The starting design is a 91-residue minibinder that lays two helices against its target, an HTH cro/C1-type domain-containing protein, and pairs a short strand with the target's backbone. All structures and changes in binding described here come from computation, not experiment.

Target sequence: MAIIINLDVMMAKRKMGLTELAKEVDITLANLSILKNNKAKAVRLSTLEAVCKALQCQPGDLLEYVEEENGEENA

Starting binder: SSALLRALRRRRERRELREYIREARRNKVSIIVGVAGGEEESSSSASNDDVITKGALSGAEAKMARLLFRRFMRRMRRARRELKAAVAALQ

Co-folded model of the target and the binder:
Amino acid sequence: MAIIINLDVMMAKRKMGLTELAKEVDITLANLSILKNNKAKAVRLSTLEAVCKALQCQPGDLLEYVEEENGEENA
Amino acid sequence: SSALLRALRRRRERRELREYIREARRNKVSIIVGVAGGEEESSSSASNDDVITKGALSGAEAKMARLLFRRFMRRMRRARRELKAAVAALQ
Repeated sequence: MAIIINLDVMMAKRKMGLTELAKEVDITLANLSILKNNKAKAVRLSTLEAVCKALQCQPGDLLEYVEEENGEENA
Repeated sequence: SSALLRALRRRRERRELREYIREARRNKVSIIVGVAGGEEESSSSASNDDVITKGALSGAEAKMARLLFRRFMRRMRRARRELKAAVAALQ
């Protein structure tokens, strides 16, 4: 796994639940859950952009590079 | 100094991600998020409506998407290696 779609942080900042986000983006709750649980193999740009619009953020705020080194930061 | 290095790493990672997204948009391919080569798609897309990918990637789309993803990964690993070396030099 190399890139995580980190929805939890931005959803918490916007106080938006999964059901509400799925409605806002107009995708099924199941598909959004796949994104949230890092089970997607790839993501369409249109879907990523719709999520960013709903959460009022940019793709760089959601996508995060994580190496298999457990992403630890010196501690 | 740990906070400063974290900020520099994040800024660099955002820049590389933005370039990756821009290249994917230009080539009209999906963003790959996995490292496992991406050829593990099963026979039928009916079993999982991977709407995020709109089913299996075509051979040509898959090849381009993997090329861009591998380039991005190479650049990301290089950037991290450089930052790790800079940290070591400060200690």

On the binder's first helix, L17, Y20 and I21 cover target I3, P59 and L63, while R25 forms a salt bridge with target E49. Binder strand residues I31 and V33 make backbone hydrogen bonds to the target, and binder loop residues V51 and I52 rest around target N31 and L35. The binder's second helix sets F69, F72, M73, M76 and R80 along target A2, I3 and Y65. This design is the first lead, and each round edits the current lead.

Round 1 makes S30→T + I31→R. Binder S30 only grazes target A42, V43 and R44, while I31 pairs with the backbone of target V43 and leans on target L45. Predicted binding worsens sharply. No reliable pose emerges. Trading a hydrophobic contact for a charge may be costly in this setting, but the edits cannot be judged separately.

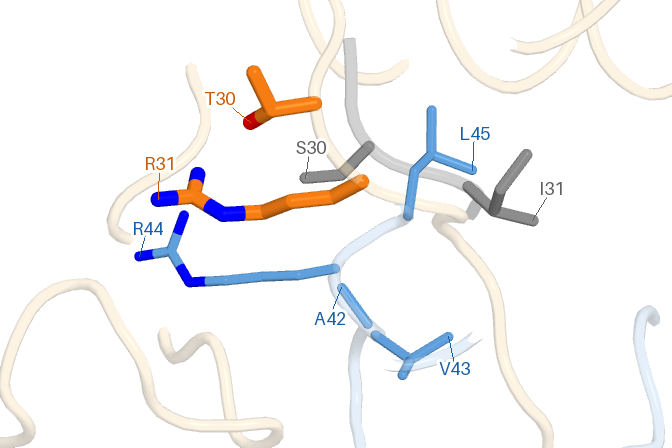
S30→T + I31→R beside target A42, V43, R44 and L45, with old side chains gray, new ones orange and target residues blue. Only one of the repeated predictions is pictured each time, with dashes for its possible hydrogen bonds; the description keeps to bonds found in a majority of the models.

Round 2 makes F69→M + F72→G. Both phenylalanines lie against target I3, and binder F69 also meets target A2. The binder is predicted to hold on far more loosely than the current lead. It cannot be placed with confidence, plausibly because aromatic cover is lost and glycine weakens the helix.

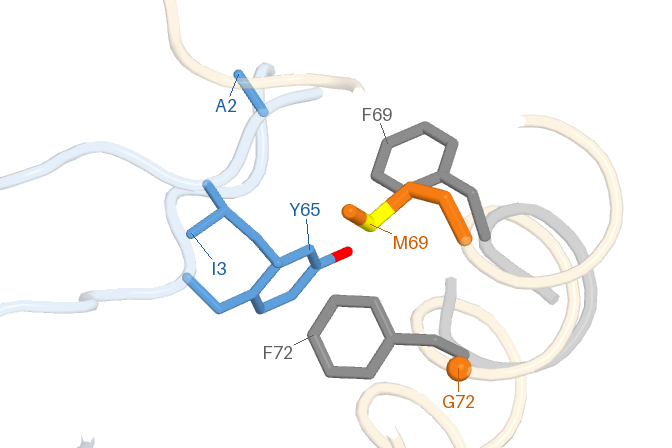
F69→M + F72→G beside target A2, I3 and Y65.

Round 3 makes I21→M, where the isoleucine contacts target P59 and L63. In the model, the edit seems to do next to nothing, and it is not kept. Methionine retains those partners and reaches target L48, while binder F69 leaves target I3, so gain and loss may cancel.

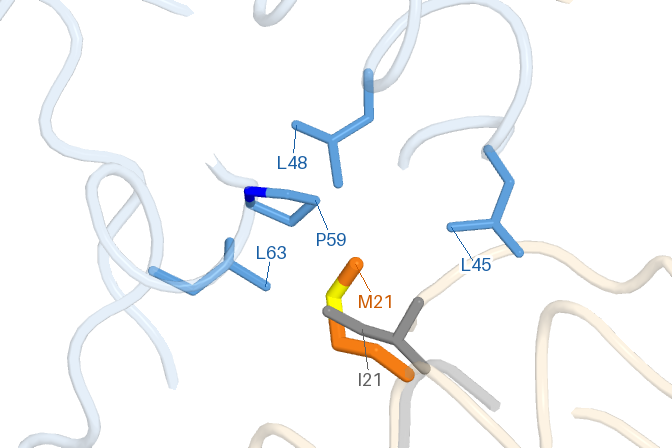
I21→M among target L45, L48, P59 and L63.

Round 4 makes I31→A, shortening the strand residue that pairs with target V43 and touches target L45. Predicted binding is better than that of the current lead, and this variant takes over. The alanine sits against target R44 and the pose shifts. Binder E13, R14 and S30 gain hydrogen bonds to target Y65, G60 and R44, respectively. Binder R25 loses its hold on target L45 and E49, and binder V33 its backbone bond to target I3. The smaller side chain probably helps by letting the whole binder reseat.

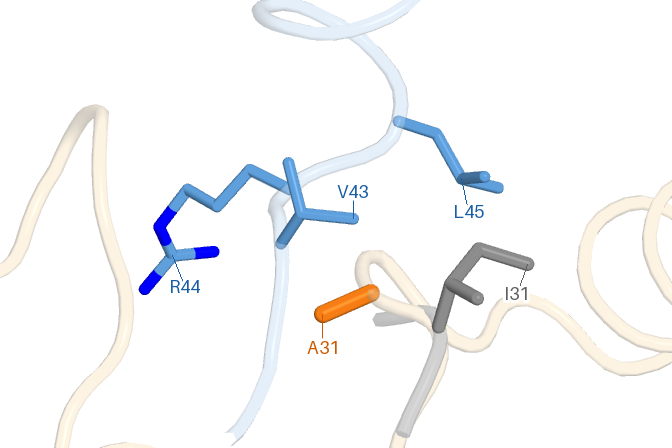
I31→A beside target V43, R44 and L45.

Round 5 makes K54→L, at a loop lysine with no lasting target contact. The edit is notable because it greatly impairs predicted binding. The complex has no dependable arrangement, and no direct contact accounts for the loss.

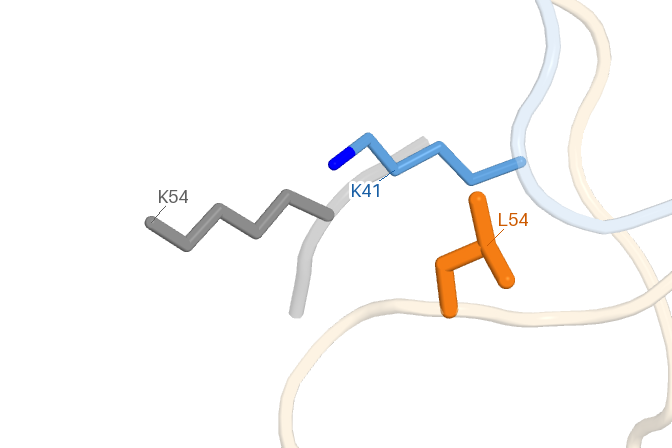
K54→L laid onto the earlier design's pose, near target K41.

Round 6 makes V33→Y + R80→A. The valine brushes target I3, K41 and A42, and the arginine lies on target Y65 and forms a salt bridge with target E67. Computed binding strength seems far lower than for the current lead. The pose becomes uncertain. A crowded strand, a lost salt bridge or both could be responsible.

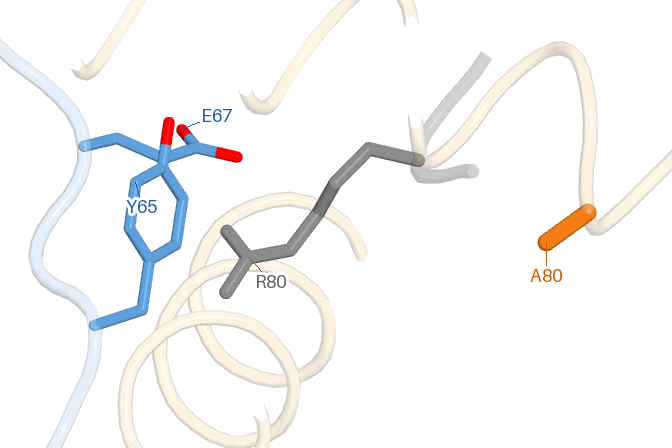
R80→A laid onto the earlier design's pose, beside target Y65 and E67.

Round 7 makes R14→M + D50→G. The arginine hydrogen-bonds to the backbone of target G60 and pairs with the charge of target D61. The aspartate touches target I27 and bonds through its backbone to target T47. Modelled binding worsens greatly. No trustworthy pose remains, perhaps because methionine cannot replace arginine's polar contacts or because glycine loosens the loop.

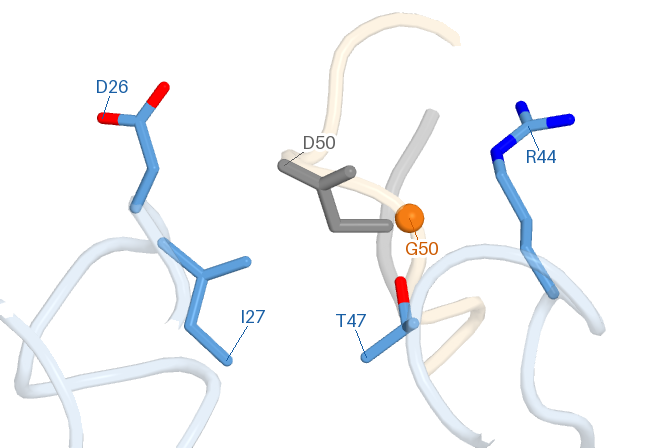
D50→G near target D26, I27, R44 and T47.

Round 8 makes G38→E, at a loop glycine with no regular partner on the target. The binder is expected to hold on about as tightly as the current lead, which stays. The glutamate only skims target K41, apparently too lightly for the opposite charges to matter.

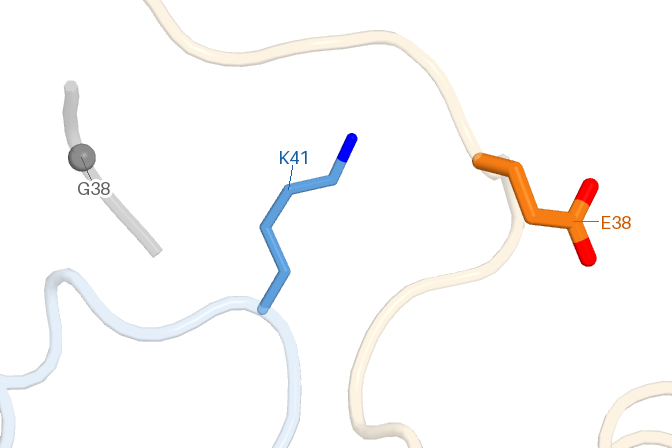
G38→E near target K41, with the old binder laid onto the new pose.

Round 9 makes V29→A, trimming a loop valine in marginal contact with target L45. The edit seems to hurt predicted binding badly. The binder finds no convincing placement. So faint a contact hardly explains this, though the valine may support the approach to the strand.

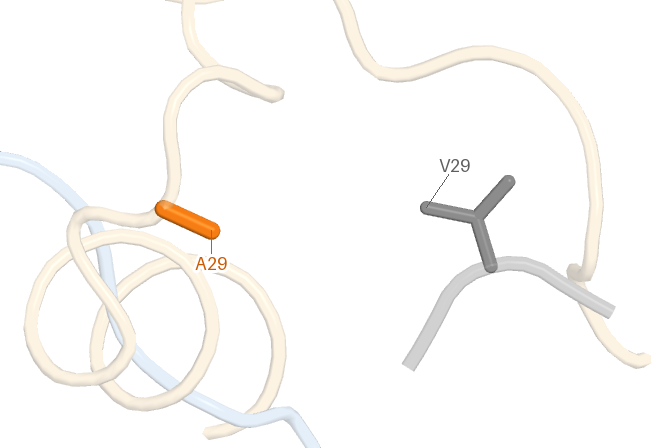
V29→A laid onto the earlier design's pose, with no target residue close enough to draw.

Round 10 makes S45→Q, at a loop serine that does not steadily engage the target. Predicted binding is far worse than that of the current lead. The glutamine finds no partner either. Among other shifts, binder E13 loses its bond to target Y65 and binder R25 regains its salt bridge with target E49, but the size of the drop is unexplained.

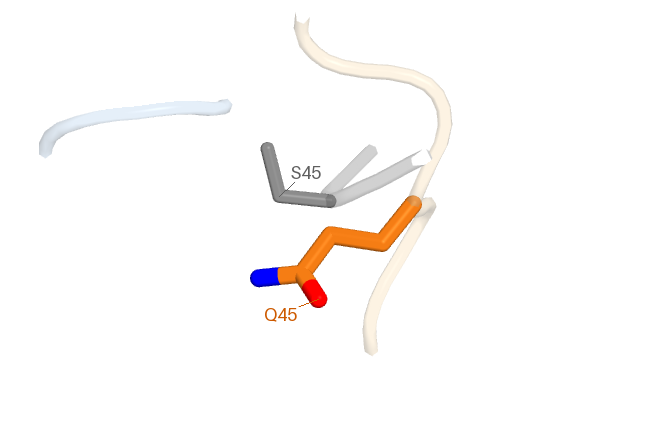
S45→Q, with no target residue close enough to draw.

Round 11 makes R25→E + I32→E. The arginine now only brushes target L45 and E49, while the isoleucine lies against target V43 and pairs with its backbone. The combination is of interest because it severely impairs modelled binding. No clear pose results. One glutamate may repel target E49, and the other may bury a charge against target V43.

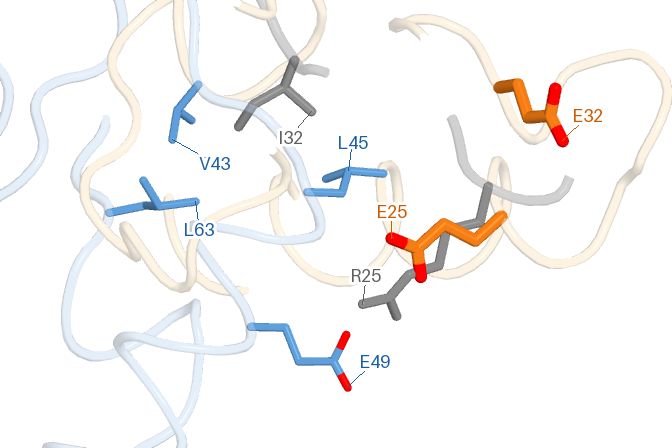
R25→E + I32→E laid onto the earlier design's pose, beside target V43, L45, E49 and L63.

Round 12 makes D50→K, reversing the charge of the loop residue that meets target I27 and T47. Predicted binding strength seems much lower than for the current lead. The binder's position is left unresolved, and repulsion from nearby target R44 is a possible cause.

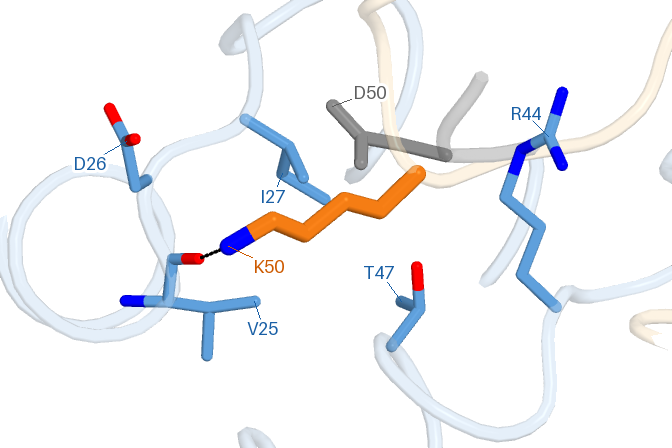
D50→K near target V25, D26, I27, R44 and T47.

Round 13 makes V29→A + S43→M. The valine grazes target L45, and the serine has no persistent target contact. Computed binding worsens steeply. Again there is no reliable pose. V29→A does the same alone, so it probably suffices here, and the methionine offers no rescue.

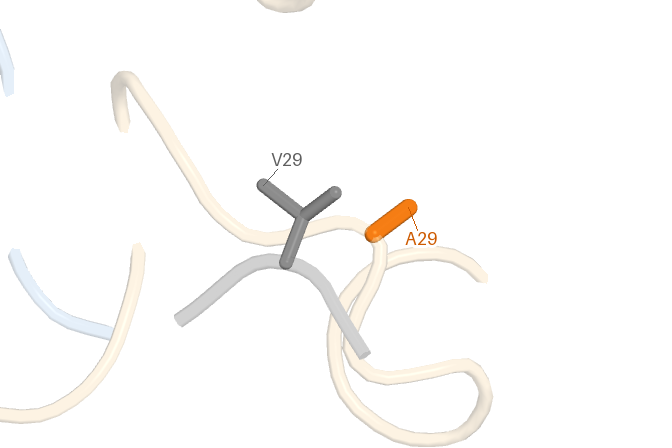
V29→A laid onto the earlier design's pose, with no target residue near enough to show.

Round 14 makes R25→N, replacing the arginine that lightly touches target L45 and E49. The binder is predicted to hold on much more loosely than the current lead. Its placement becomes doubtful. A long, positive side chain near target E49 may matter more than the slight contact suggests.

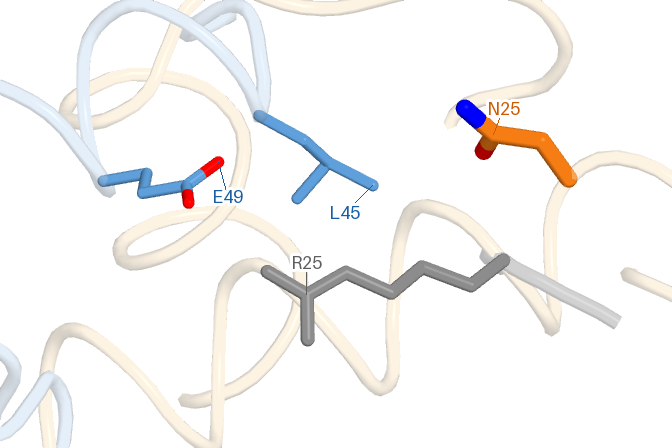
R25→N laid onto the earlier design's pose, beside target L45 and E49.

Round 15 makes D50→L + F72→Y. The aspartate contacts target I27 and T47, and the phenylalanine spans target I3 and Y65. Together the edits seem to do little to predicted binding, and neither is kept. Leucine just reaches target A42, and tyrosine stays on target I3. Binder position 50 therefore appears not to require a negative charge, at least in this pairing.

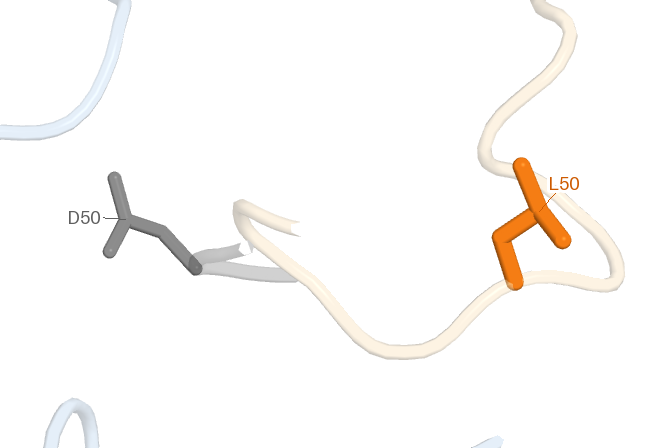
D50→L with the old binder laid onto the new pose and no target residue close enough to draw.

Round 16 makes A31→R + G34→L. The alanine rests on target R44, and the glycine pairs with the backbone of target A2 and I3. Predicted binding is better than that of the current lead, and both edits carry forward. Leucine bonds through its backbone to target I3 and K41 and nestles among target I3, I5 and A40 through V43. Arginine contacts target V43 and R44, despite the latter's like charge, and binder R25 recovers its salt bridge with target E49. Filling a hydrophobic space is the likelier source of the gain, though neither edit is tested alone.

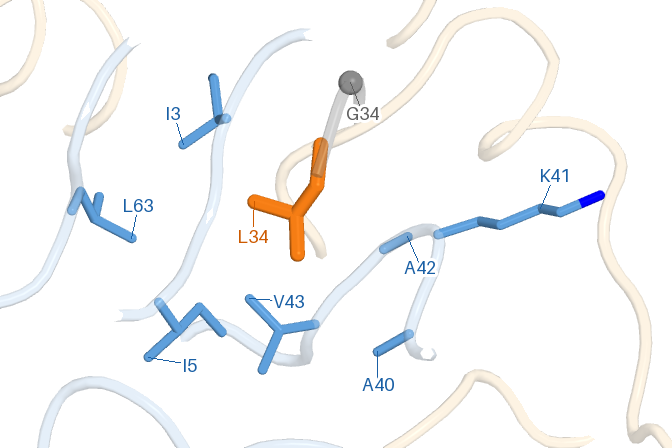
G34→L among target I3, I5, A40, K41, A42, V43 and L63.

Round 17 makes N48→D, at a loop asparagine with no stable target contact. The edit merits a look because it impairs predicted binding, and it is dropped. The new aspartate's backbone bonds to target R44, which also gains a salt bridge with binder D50, but binder R14 loses its salt bridge with target D61. The loop may gain less than the helix gives up.

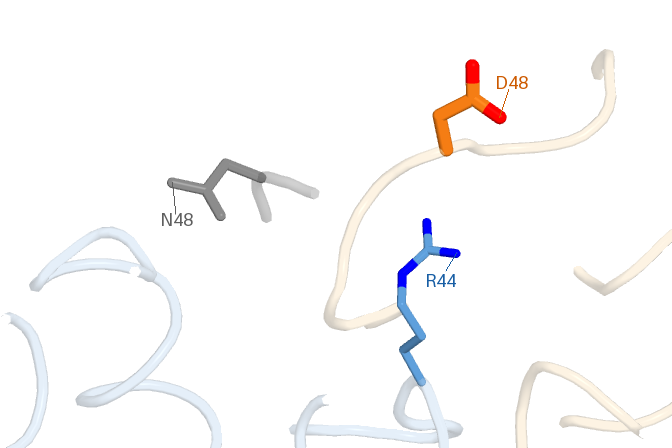
N48→D near target R44, with the old binder laid onto the new pose.

Round 18 makes E13→F. The glutamate lies against target E64 and Y65 and hydrogen-bonds to the latter's backbone. Computed binding strength seems higher than for the current lead, so the edit is kept. The ring covers target L63, E64 and Y65. Binder L17 trades target I3 for P59, and binder I21 reaches target L45. Broader nonpolar contact and removal of a negative charge beside target E64 probably outweigh the lost hydrogen bond.

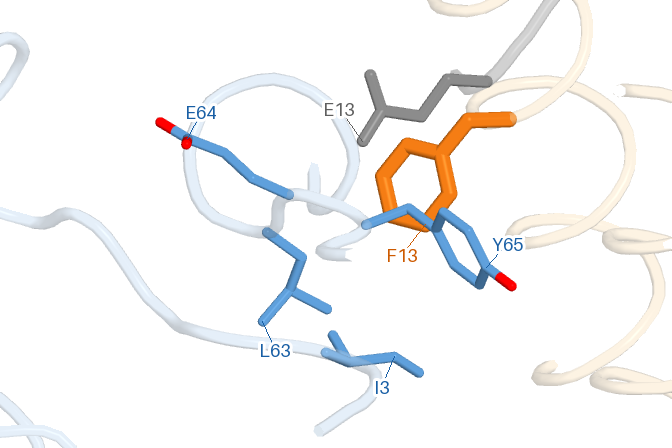
E13→F beside target I3, L63, E64 and Y65.

The best design overall carries E13→F + I31→R + G34→L. It is predicted to bind far better than the start, with a confidently modelled interface.

Final binder: SSALLRALRRRRFRRELREYIREARRNKVSRIVLVAGGEEESSSSASNDDVITKGALSGAEAKMARLLFRRFMRRMRRARRELKAAVAALQ

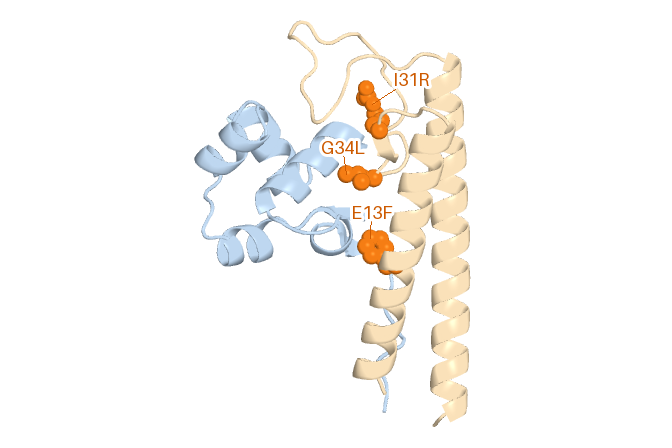
The whole final complex, with the target pale blue, the binder pale orange and side chains that differ from the start as orange spheres.

The predictions favor a binder that pairs its backbone with target I3, K41, V43 and L45 and surrounds that pairing with hydrophobic side chains. Binder I32 and L34 supply these along the paired stretch. Binder position 31 is less clear-cut: alanine beats isoleucine, and arginine appears in both a large loss and a gain, with different accompanying edits. On the helices, the favored pattern is an aromatic residue at binder position 13 over target L63 to Y65, aliphatic residues at binder 17 and 21 around target P59, and a ring at binder 72 on target I3. Around this core, the best design keeps binder R14, R25 and R80 near target D61, E49 and E67, although only R25 is tested alone.

In the binder, the predictions argue against making positions 25 and 32 acidic together, stripping the second helix of its rings at 69 and 72, placing lysine at 50 or aspartate at 48, and shortening V29. They also favor leaving binder S45 and K54 alone, since loop residues with no steady target contact can still be costly to change.